# Editing an antibody Fv against the Helicobacter RQC P-site tRNA stabilizing factor

The target was the RQC P-site tRNA stabilizing factor from Helicobacter, or possibly one domain of it.

Target sequence: MRIDKFLQSVGLVKRRVLATDMCNVGAVWLNGSCAKASKEVKAGDTISLHYLKGIEEYTILQIPALKNVPRKDTHLYIAPKTKE

Starting Fv, with heavy (HC) and light (LC) chains each numbered sequentially: VH: EVQLVESGGGLVQPGGSLRLSCAASGFTFRLSNMNWVRQAPGKGLEWVGEIVNYINGYTTHYAESVKGRFTISRDDSKNSLYLQMNSLKTEDTAVYYCARFFYRFIGGLLRQDKNAPWGQGTTVTVSS VL: DIVMTQTPLSLSVTPGQPASISCKSSQSLLHKYGTIFLNWVLQKPGQSPQRLIYEASNRDSGVPDRFSGSGSGTDFTLKISRVEAEDVGVYYCMQLVKKTTFGQGTKLEIK

Structure prediction before any mutation:
């Protein structure tokens, strides 16, 4: 699954175009490297989202089959990383 | 070609209101952080406030001298930035500029873009 | 607020001679993402401001190499190795770490 689709599917980003724009400004990182919107993700990967106010980090637990993961089920697909 | 054009300036009495606009072209407006800066006659530059891009949630920040009286907004579909000025004071008399600040993350660092245009300015006069 | 203090506030320089402008900030201008958020802006007579130097030492496109910026932390310098007539105007340092603030400006004139 493409990282832009994944981010939208699990609700970290509301729209796929926002995920793509974030990739284009270097705000999306996968396993310590800047990611293009087309980069594929897998379970065990670490995603970092770089905002002006701070970095949000997540571990991918599994790849969703659904277009949009229900909000109550988000914890099955991603886990926040504790900084440090 | 990158351009910023301010409009909406004029003569206003103290206590009045005015709305400034800034029309943007030649760059991806939705990705830009936008700023208002003013210059009173014969004085230096004074930052008025900012609105960050939609990636960062359109957060606004204001200089203390205008907080509570001025409101910055934007319409990304119209490539437009706005400054609503209420409860105007004579000390608000100035040329008002809009300015683009655009940032990228490169090598883990937050970097500025080469293109940082300022508009031509619009004049606001607050006088009895 | 981060206070930006420029010295001198006025310079009168013979063409071909060097000029130096100091800018001191009340707090470090190193952003948490590792860049120095100090810019230099020139306002020529009758014109809008234009950026000259970004991130303390990077020249903007089209800025002659006689302009150089340096400094870190709280102390910054703009140097012009040989002043030319077109360099007249008011020079401002500005910080972009939080709630952007400007120095008072330094007016550069030709003797």
């Amino acid at each position: 699954m493409r990282i832009d689709k994944f981010l939208q599917s699990v609700g970290l980003v509301k729209r796929r175009v926002l995920a793509t724009d974030m990739c284009n400004v270097g705000a999306v990182w996968l396993n310590g490297s800047c990611a293009k919107a087309s980069k594929e993700v897998k379970a065990g990967d670490t995603i970092s989202l770089h905002y002006l106010k701070g970095i949000e980090e997540y571990t991918i637990l599994q790849i969703p089959a659904l277009k949009n993961v229900p909000r109550k089920d988000t914890h099955l697909y991603i886990a926040p990383k504790t900084k440090e | 070609e990158v351009q910023l054009v301010e409009s909406g300036g004029g003569l206003v009495q103290p206590g009045g209101s005015l709305r400034l606009s800034c029309a943007a072209s030649g760059f991806t407006f939705r990705l830009s952080n936008m700023n208002w800066v003013r210059q009173a006659p014969g004085k230096g530059l004074e930052w008025v406030g900012e609105i960050v891009n939609y990636i960062n949630g359109y957060t606004t920040h204001y200089a203390e001298s205008v907080k509570g009286r001025f409101t910055i907004s934007r319409d990304d579909s119209k490539n437009s930035l706005y400054l609503q000025m209420n409860s105007l004071k004579t000390e608000d008399t100035a040329v008002y500029y809009c300015a683009r600040f655009f940032y990228r993350f490169i090598g883990g660092l937050l970097r500025q873009d080469k293109n940082a245009p300022w508009g031509q300015g619009t004049t606001v006069t607050v006088s009895s | 607020d981060i206070v930006m203090t420029q010295t001198p506030l006025s310079l009168s320089v013979t063409p071909g001679q060097p000029a130096s402008i100091s800018c001191k900030s009340s707090q470090s201008l190193l952003h948490k993402y590792g860049t120095i958020f100090l810019n230099w802006v020139l306002q020529k007579p009758g014109q809008s401001p234009q950026r000259l130097i970004y991130e303390a030492s990077n020249r903007d496109s089209g800025v002659p190499d006689r302009f150089s910026g340096s400094g870190s932390g709280t102390d910054f310098t703009l140097k012009i190795s040989r002043v030319e007539a077109e360099d007249v105007g008011v020079y401002y340092c500005m910080q972009l770490v939080k709630k952007t603030t400007f120095g008072q400006g330094t007016k550069l004139e030709i003797k």

All structures and binding outcomes here were predicted by computer, and none was measured.

## Trial 1: HC Y54->R

HC Y54->R left predicted binding essentially unchanged. The CDR-H2 tyrosine had rested against target L18 and D21 and hydrogen-bonded to D21. Arginine kept the L18 contact, gave up D21 and brought its positive charge near target R15, while HC F105 gained a contact with target Y51. The tyrosine's hydrogen bond appeared dispensable, but the starting design remained the current lead.

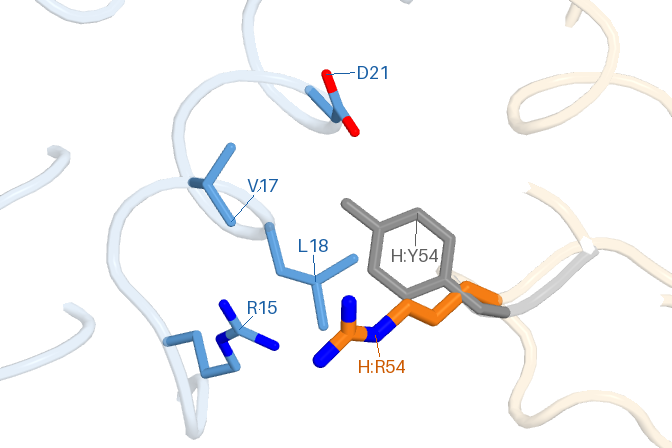
HC Y54->R, with the old side chain in gray, the new one in orange, and target R15, V17, L18 and D21 in blue. Only one of the repeated predictions is pictured each time, with dashes for its possible hydrogen bonds; the description keeps to bonds found in a majority of the models.

## Trial 2: LC K32->L

LC K32->L was predicted to be neutral and was not kept. The CDR-L1 lysine had hydrogen-bonded to the backbone of target K53, whereas leucine only grazed target L52 and K53. That bond probably contributed little.

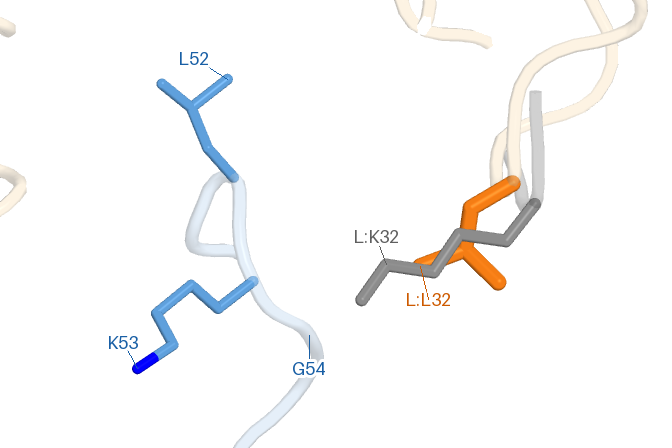
LC K32->L beside target L52, K53 and G54.

## Trial 3: HC I55->V

HC I55->V sharply reduced predicted binding and was dropped. The CDR-H2 isoleucine had nestled among target L18, D21, M22 and Y51, and the valine variant could not be placed reliably on the target. Valine is just one carbon smaller, which suggested that this largely hydrophobic site needed filling completely.

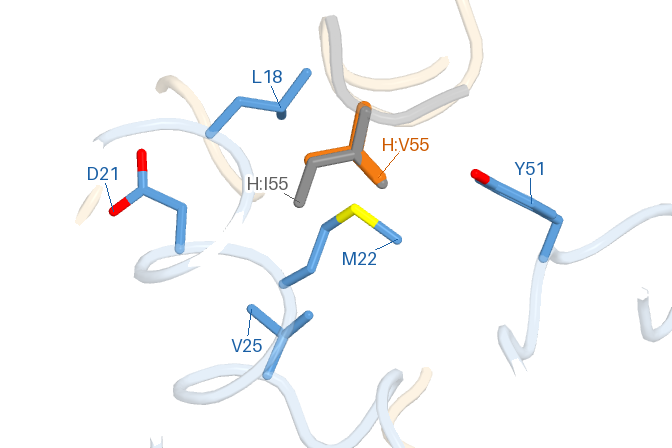
HC I55->V among target L18, D21, M22, V25 and Y51.

## Trial 4: HC N56->S/F102->W/Y103->H

With HC N56->S/F102->W/Y103->H, the modelled interaction got much weaker, and the current lead stood. HC N56 had touched target L52 and hydrogen-bonded to its backbone, HC F102 had leaned on target V25, and HC Y103 had no consistent partner. No dependable complex emerged. Serine may have been too short or tryptophan too bulky, but the effects could not be separated.

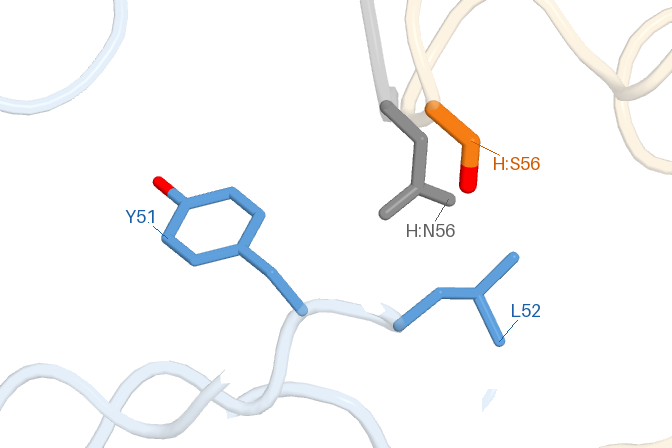
HC N56->S with target Y51 and L52.

## Trial 5: HC V52->L/Y54->R and LC K32->I

The variant with HC V52->L/Y54->R and LC K32->I was expected to be a far weaker binder and was discarded. HC V52 had sat against target L52, and the new binding geometry was too uncertain to interpret. Because HC Y54->R and a similar edit at LC 32 had each been neutral, suspicion fell on the larger HC leucine or on the combination.

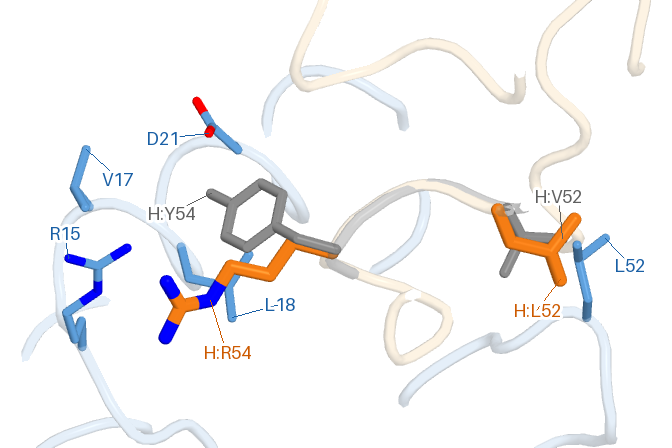
HC V52->L/Y54->R with target R15, V17, L18, D21 and L52.

## Trial 6: HC Y54->R/N56->L/R104->K

HC Y54->R/N56->L/R104->K was predicted to be strongly deleterious and was not adopted. The variant had no trustworthy placement. HC R104 had only brushed target N24 and V25, so a likelier cause was HC 56, where a leucine side chain could not reproduce the hydrogen bond to the target L52 backbone. This trial did not isolate that edit.

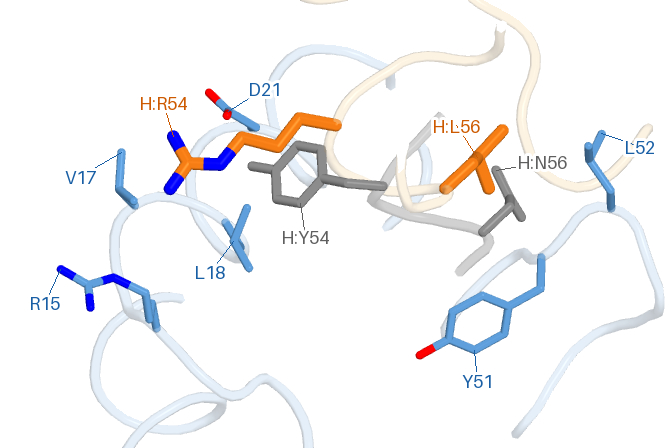
HC Y54->R/N56->L near target R15, L18, D21, Y51 and L52.

## Trial 7: HC Y54->R and LC K32->P/K98->Y

Combining HC Y54->R with LC K32->P/K98->Y reduced predicted binding, so none was carried forward. HC R54 again lay against target L18 and near R15. LC P32 lost the bond to the target K53 backbone, and LC 98 made no consistent contact before or after. Losing that bond had been tolerated in trial 2, so proline may have distorted CDR-L1, although the contacts did not settle the cause.

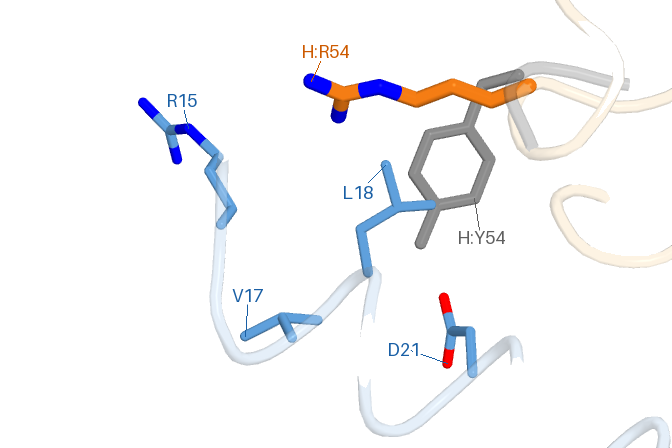
HC Y54->R next to target R15, V17, L18 and D21.

## Trial 8: HC R30->W

HC R30->W made the modelled interaction far weaker and was rejected. The CDR-H1 arginine had formed a salt bridge with target D21. Bulky, uncharged tryptophan could not replace that pairing, which may explain why no convincing binding mode was found.

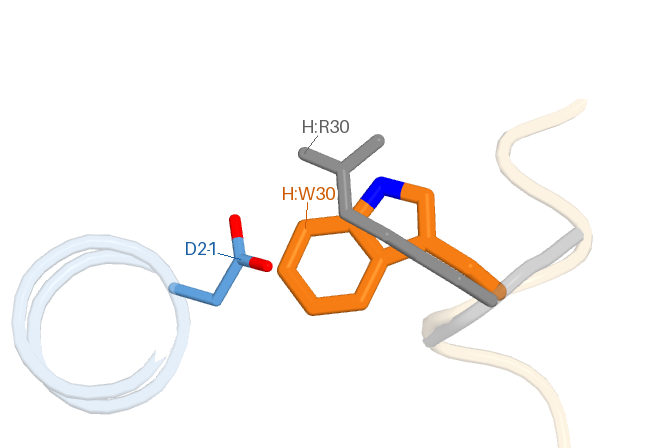
HC R30->W near target D21, with the variant superimposed on the earlier design's pose.

## Trial 9: LC L96->G

LC L96->G improved predicted binding, and the variant became the current lead. Neither leucine nor glycine at this CDR-L3 position consistently touched the target, so the contacts did not explain the gain. Removing the side chain might have let neighboring loops settle differently.

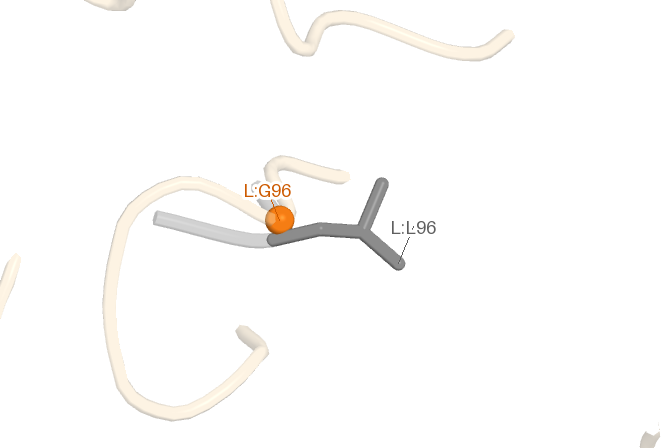
LC L96->G, with no target residue close enough to draw.

## Trial 10: HC V52->L

On the new current lead, HC V52->L was predicted to be deleterious and was not retained. Both side chains contacted target L52, but LC Y33 lost a hydrogen bond to the backbone of target G54. In this background, the extra bulk may have nudged the target loop carrying both residues.

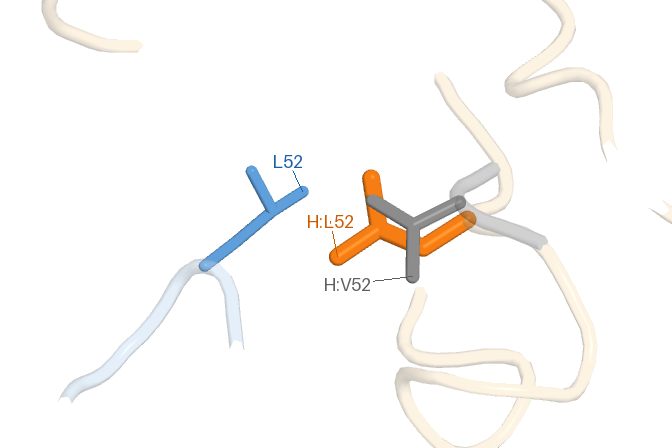
HC V52->L with target L52.

## Trial 11: HC N56->Y

Predicted binding fell steeply with HC N56->Y, leaving the current lead in place. Tyrosine lost the hydrogen bond to the target L52 backbone and merely skimmed target V25, A27, H50 and L52. HC I55 traded target Y51 for V25, HC V52 lost target L52, and HC F105 lost target A27. Together with trials 4 and 6, this suggested that asparagine's size and hydrogen bonding helped align the interface.

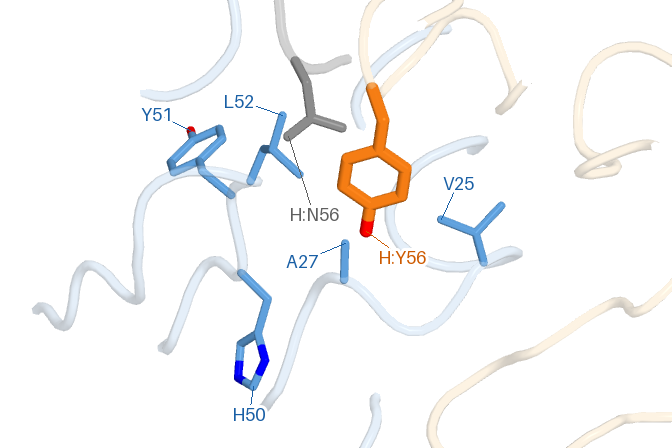
HC N56->Y with target V25, A27, H50, Y51 and L52.

## Trial 12: HC R30->Y

The HC R30->Y variant was expected to be a weaker binder and was set aside. Tyrosine touched and hydrogen-bonded to target D21, but the salt bridge was gone. A neutral hydrogen bond apparently replaced the charge pair only in part, consistent with the larger penalty for tryptophan.

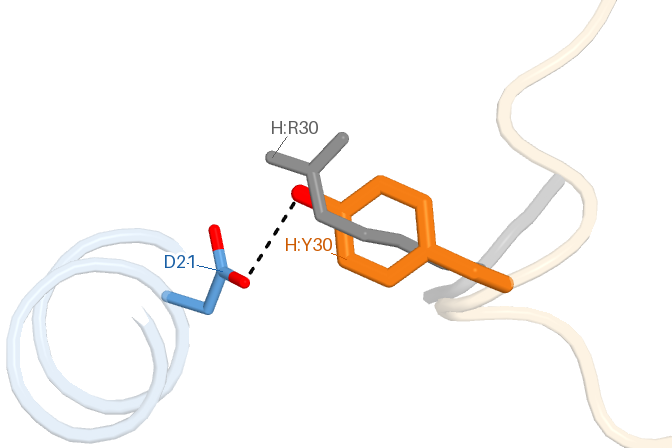
HC R30->Y beside target D21.

## Trial 13: HC F101->T

HC F101->T strengthened the modelled interaction and joined LC L96->G in the current lead. Neither residue at this CDR-H3 position had a steady target partner, but nearby HC Y103 now rested against target L52. The smaller side chain may have helped indirectly, by letting the loop present that tyrosine.

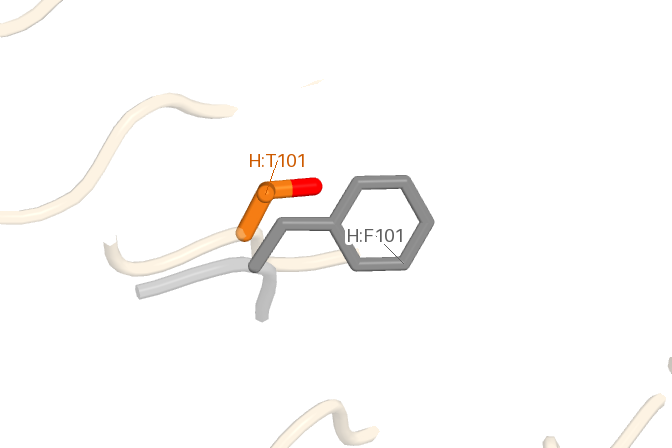
HC F101->T, with no target residue near enough to show.

## Trial 14: HC V52->L/Y54->R/L109->I

HC V52->L/Y54->R/L109->I left predicted binding about the same and was not kept. HC L52 still met target L52, HC R54 sat against target L18 and near R15, and HC 109 had no consistent contact either way. HC L31 gained target V25, while HC I55 lost target L18. The earlier cost of HC V52->L did not appear, so it probably depended on the surrounding sequence.

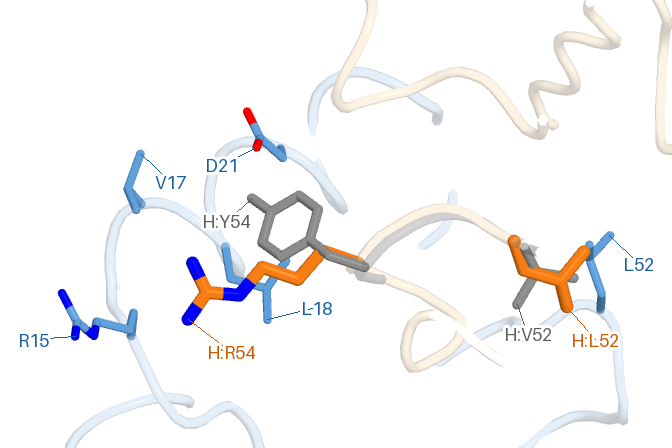
HC V52->L/Y54->R alongside target R15, V17, L18, D21 and L52.

## Trial 15: HC L110->V

The modelled interaction got weaker with HC L110->V, and the edit was dropped. The CDR-H3 leucine had pressed against target L52, which valine scarcely reached. HC V52 also lost target L52 and HC R104 lost target V25, although HC F105 gained target Y51. Leucine's length seemed to help enclose target L52.

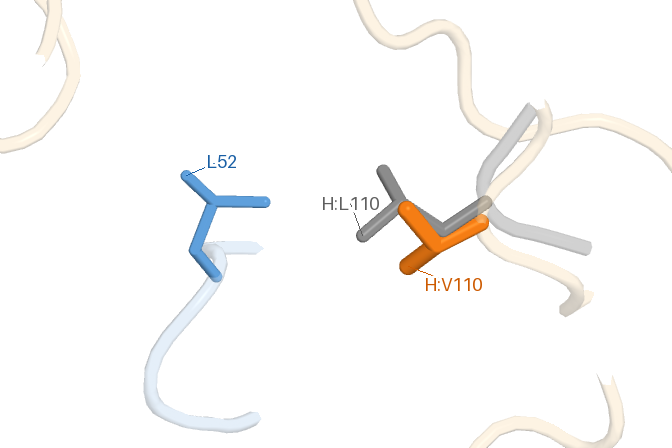
HC L110->V near target L52.

## Trial 16: HC L31->R/I55->E/G108->M

HC L31->R/I55->E/G108->M was predicted to be severely deleterious and was discarded. HC L31 had contacted target D21, HC I55 had filled its site among target L18, D21, M22 and Y51, and HC G108 had grazed target W29. The variant gave no reliable complex. Putting glutamate in a hydrophobic site beside acidic target D21 was a plausible cause, though the other edits could have contributed.

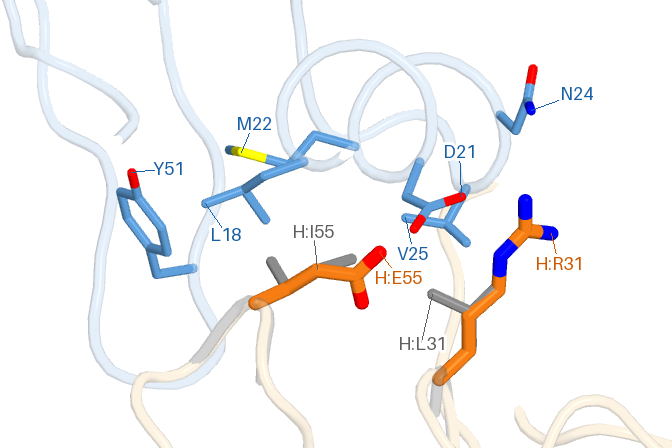
HC L31->R/I55->E, overlaid on the earlier design's pose, with target L18, D21, M22, N24, V25 and Y51.

## Trial 17: HC N33->V/Y54->R/R104->S

HC N33->V/Y54->R/R104->S was predicted to be beneficial, and all three edits entered the current lead. HC 33 only brushed target L52 before and after. HC R54 again kept target L18, lost D21 and approached R15. HC R104 had by now been hydrogen-bonding to the target N24 backbone and contacting target V25, whereas serine only skimmed V25.

Elsewhere, HC L31 and I106 gained contacts with target V25, and HC F105 with target Y51, while LC Y33 lost its hydrogen bonds to the backbones of target Y51 and G54. The added nonpolar packing may have outweighed the lost bonds, but no single edit could be credited.

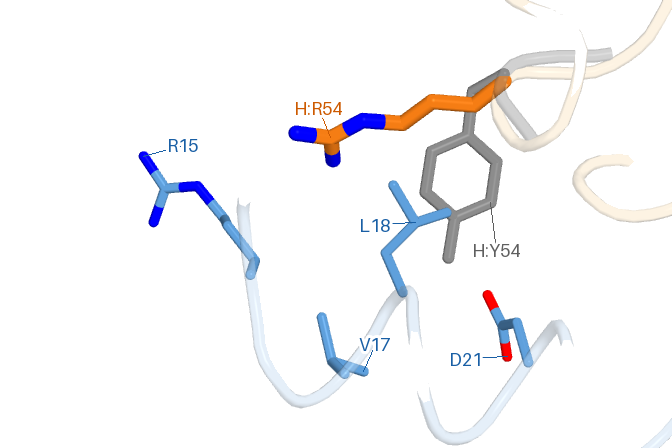
HC Y54->R with target R15, V17, L18 and D21.

## The final design

The best design overall carried HC N33->V/Y54->R/F101->T/R104->S and LC L96->G. It was expected to be a much stronger binder than the starting Fv, and its interface was modelled with confidence.

Final sequence: VH: EVQLVESGGGLVQPGGSLRLSCAASGFTFRLSVMNWVRQAPGKGLEWVGEIVNRINGYTTHYAESVKGRFTISRDDSKNSLYLQMNSLKTEDTAVYYCARTFYSFIGGLLRQDKNAPWGQGTTVTVSS VL: DIVMTQTPLSLSVTPGQPASISCKSSQSLLHKYGTIFLNWVLQKPGQSPQRLIYEASNRDSGVPDRFSGSGSGTDFTLKISRVEAEDVGVYYCMQGVKKTTFGQGTKLEIK

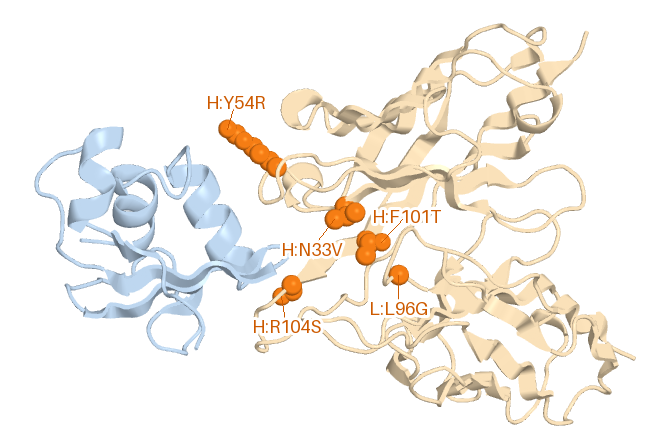
The whole final complex, with the target in pale blue, the binder in pale orange and the side chains that differ from the start as orange spheres.

## What this target wants from a binder

The predictions favored a largely hydrophobic, HC-dominated grip on the target helix from L18 to V25 and the loop around target L52. On the helix, they favored a positively charged arginine at HC 30 to pair with target D21, and isoleucine at HC 55 to fill the space among target L18, M22 and Y51. HC L31, F102 and I106 covered target V25, while HC F105 made a backbone hydrogen bond to it and lay across target G26, A27, H50 and Y51.

Around target L52, the predictions favored asparagine at HC 56 for its bond to the backbone, with nonpolar packing from HC V52, Y103 and L110. HC 54 tolerated tyrosine or arginine, and LC 32 lysine or leucine. Smaller residues at LC 96 and HC 101 improved predicted binding without steady target contacts of their own.

The predictions argued against removing the charge at HC 30, shortening HC I55 or L110, and replacing HC N56. Enlarging HC V52 was risky depending on context, and a charge at HC 55 looked unfavorable, although it was tested only in combination.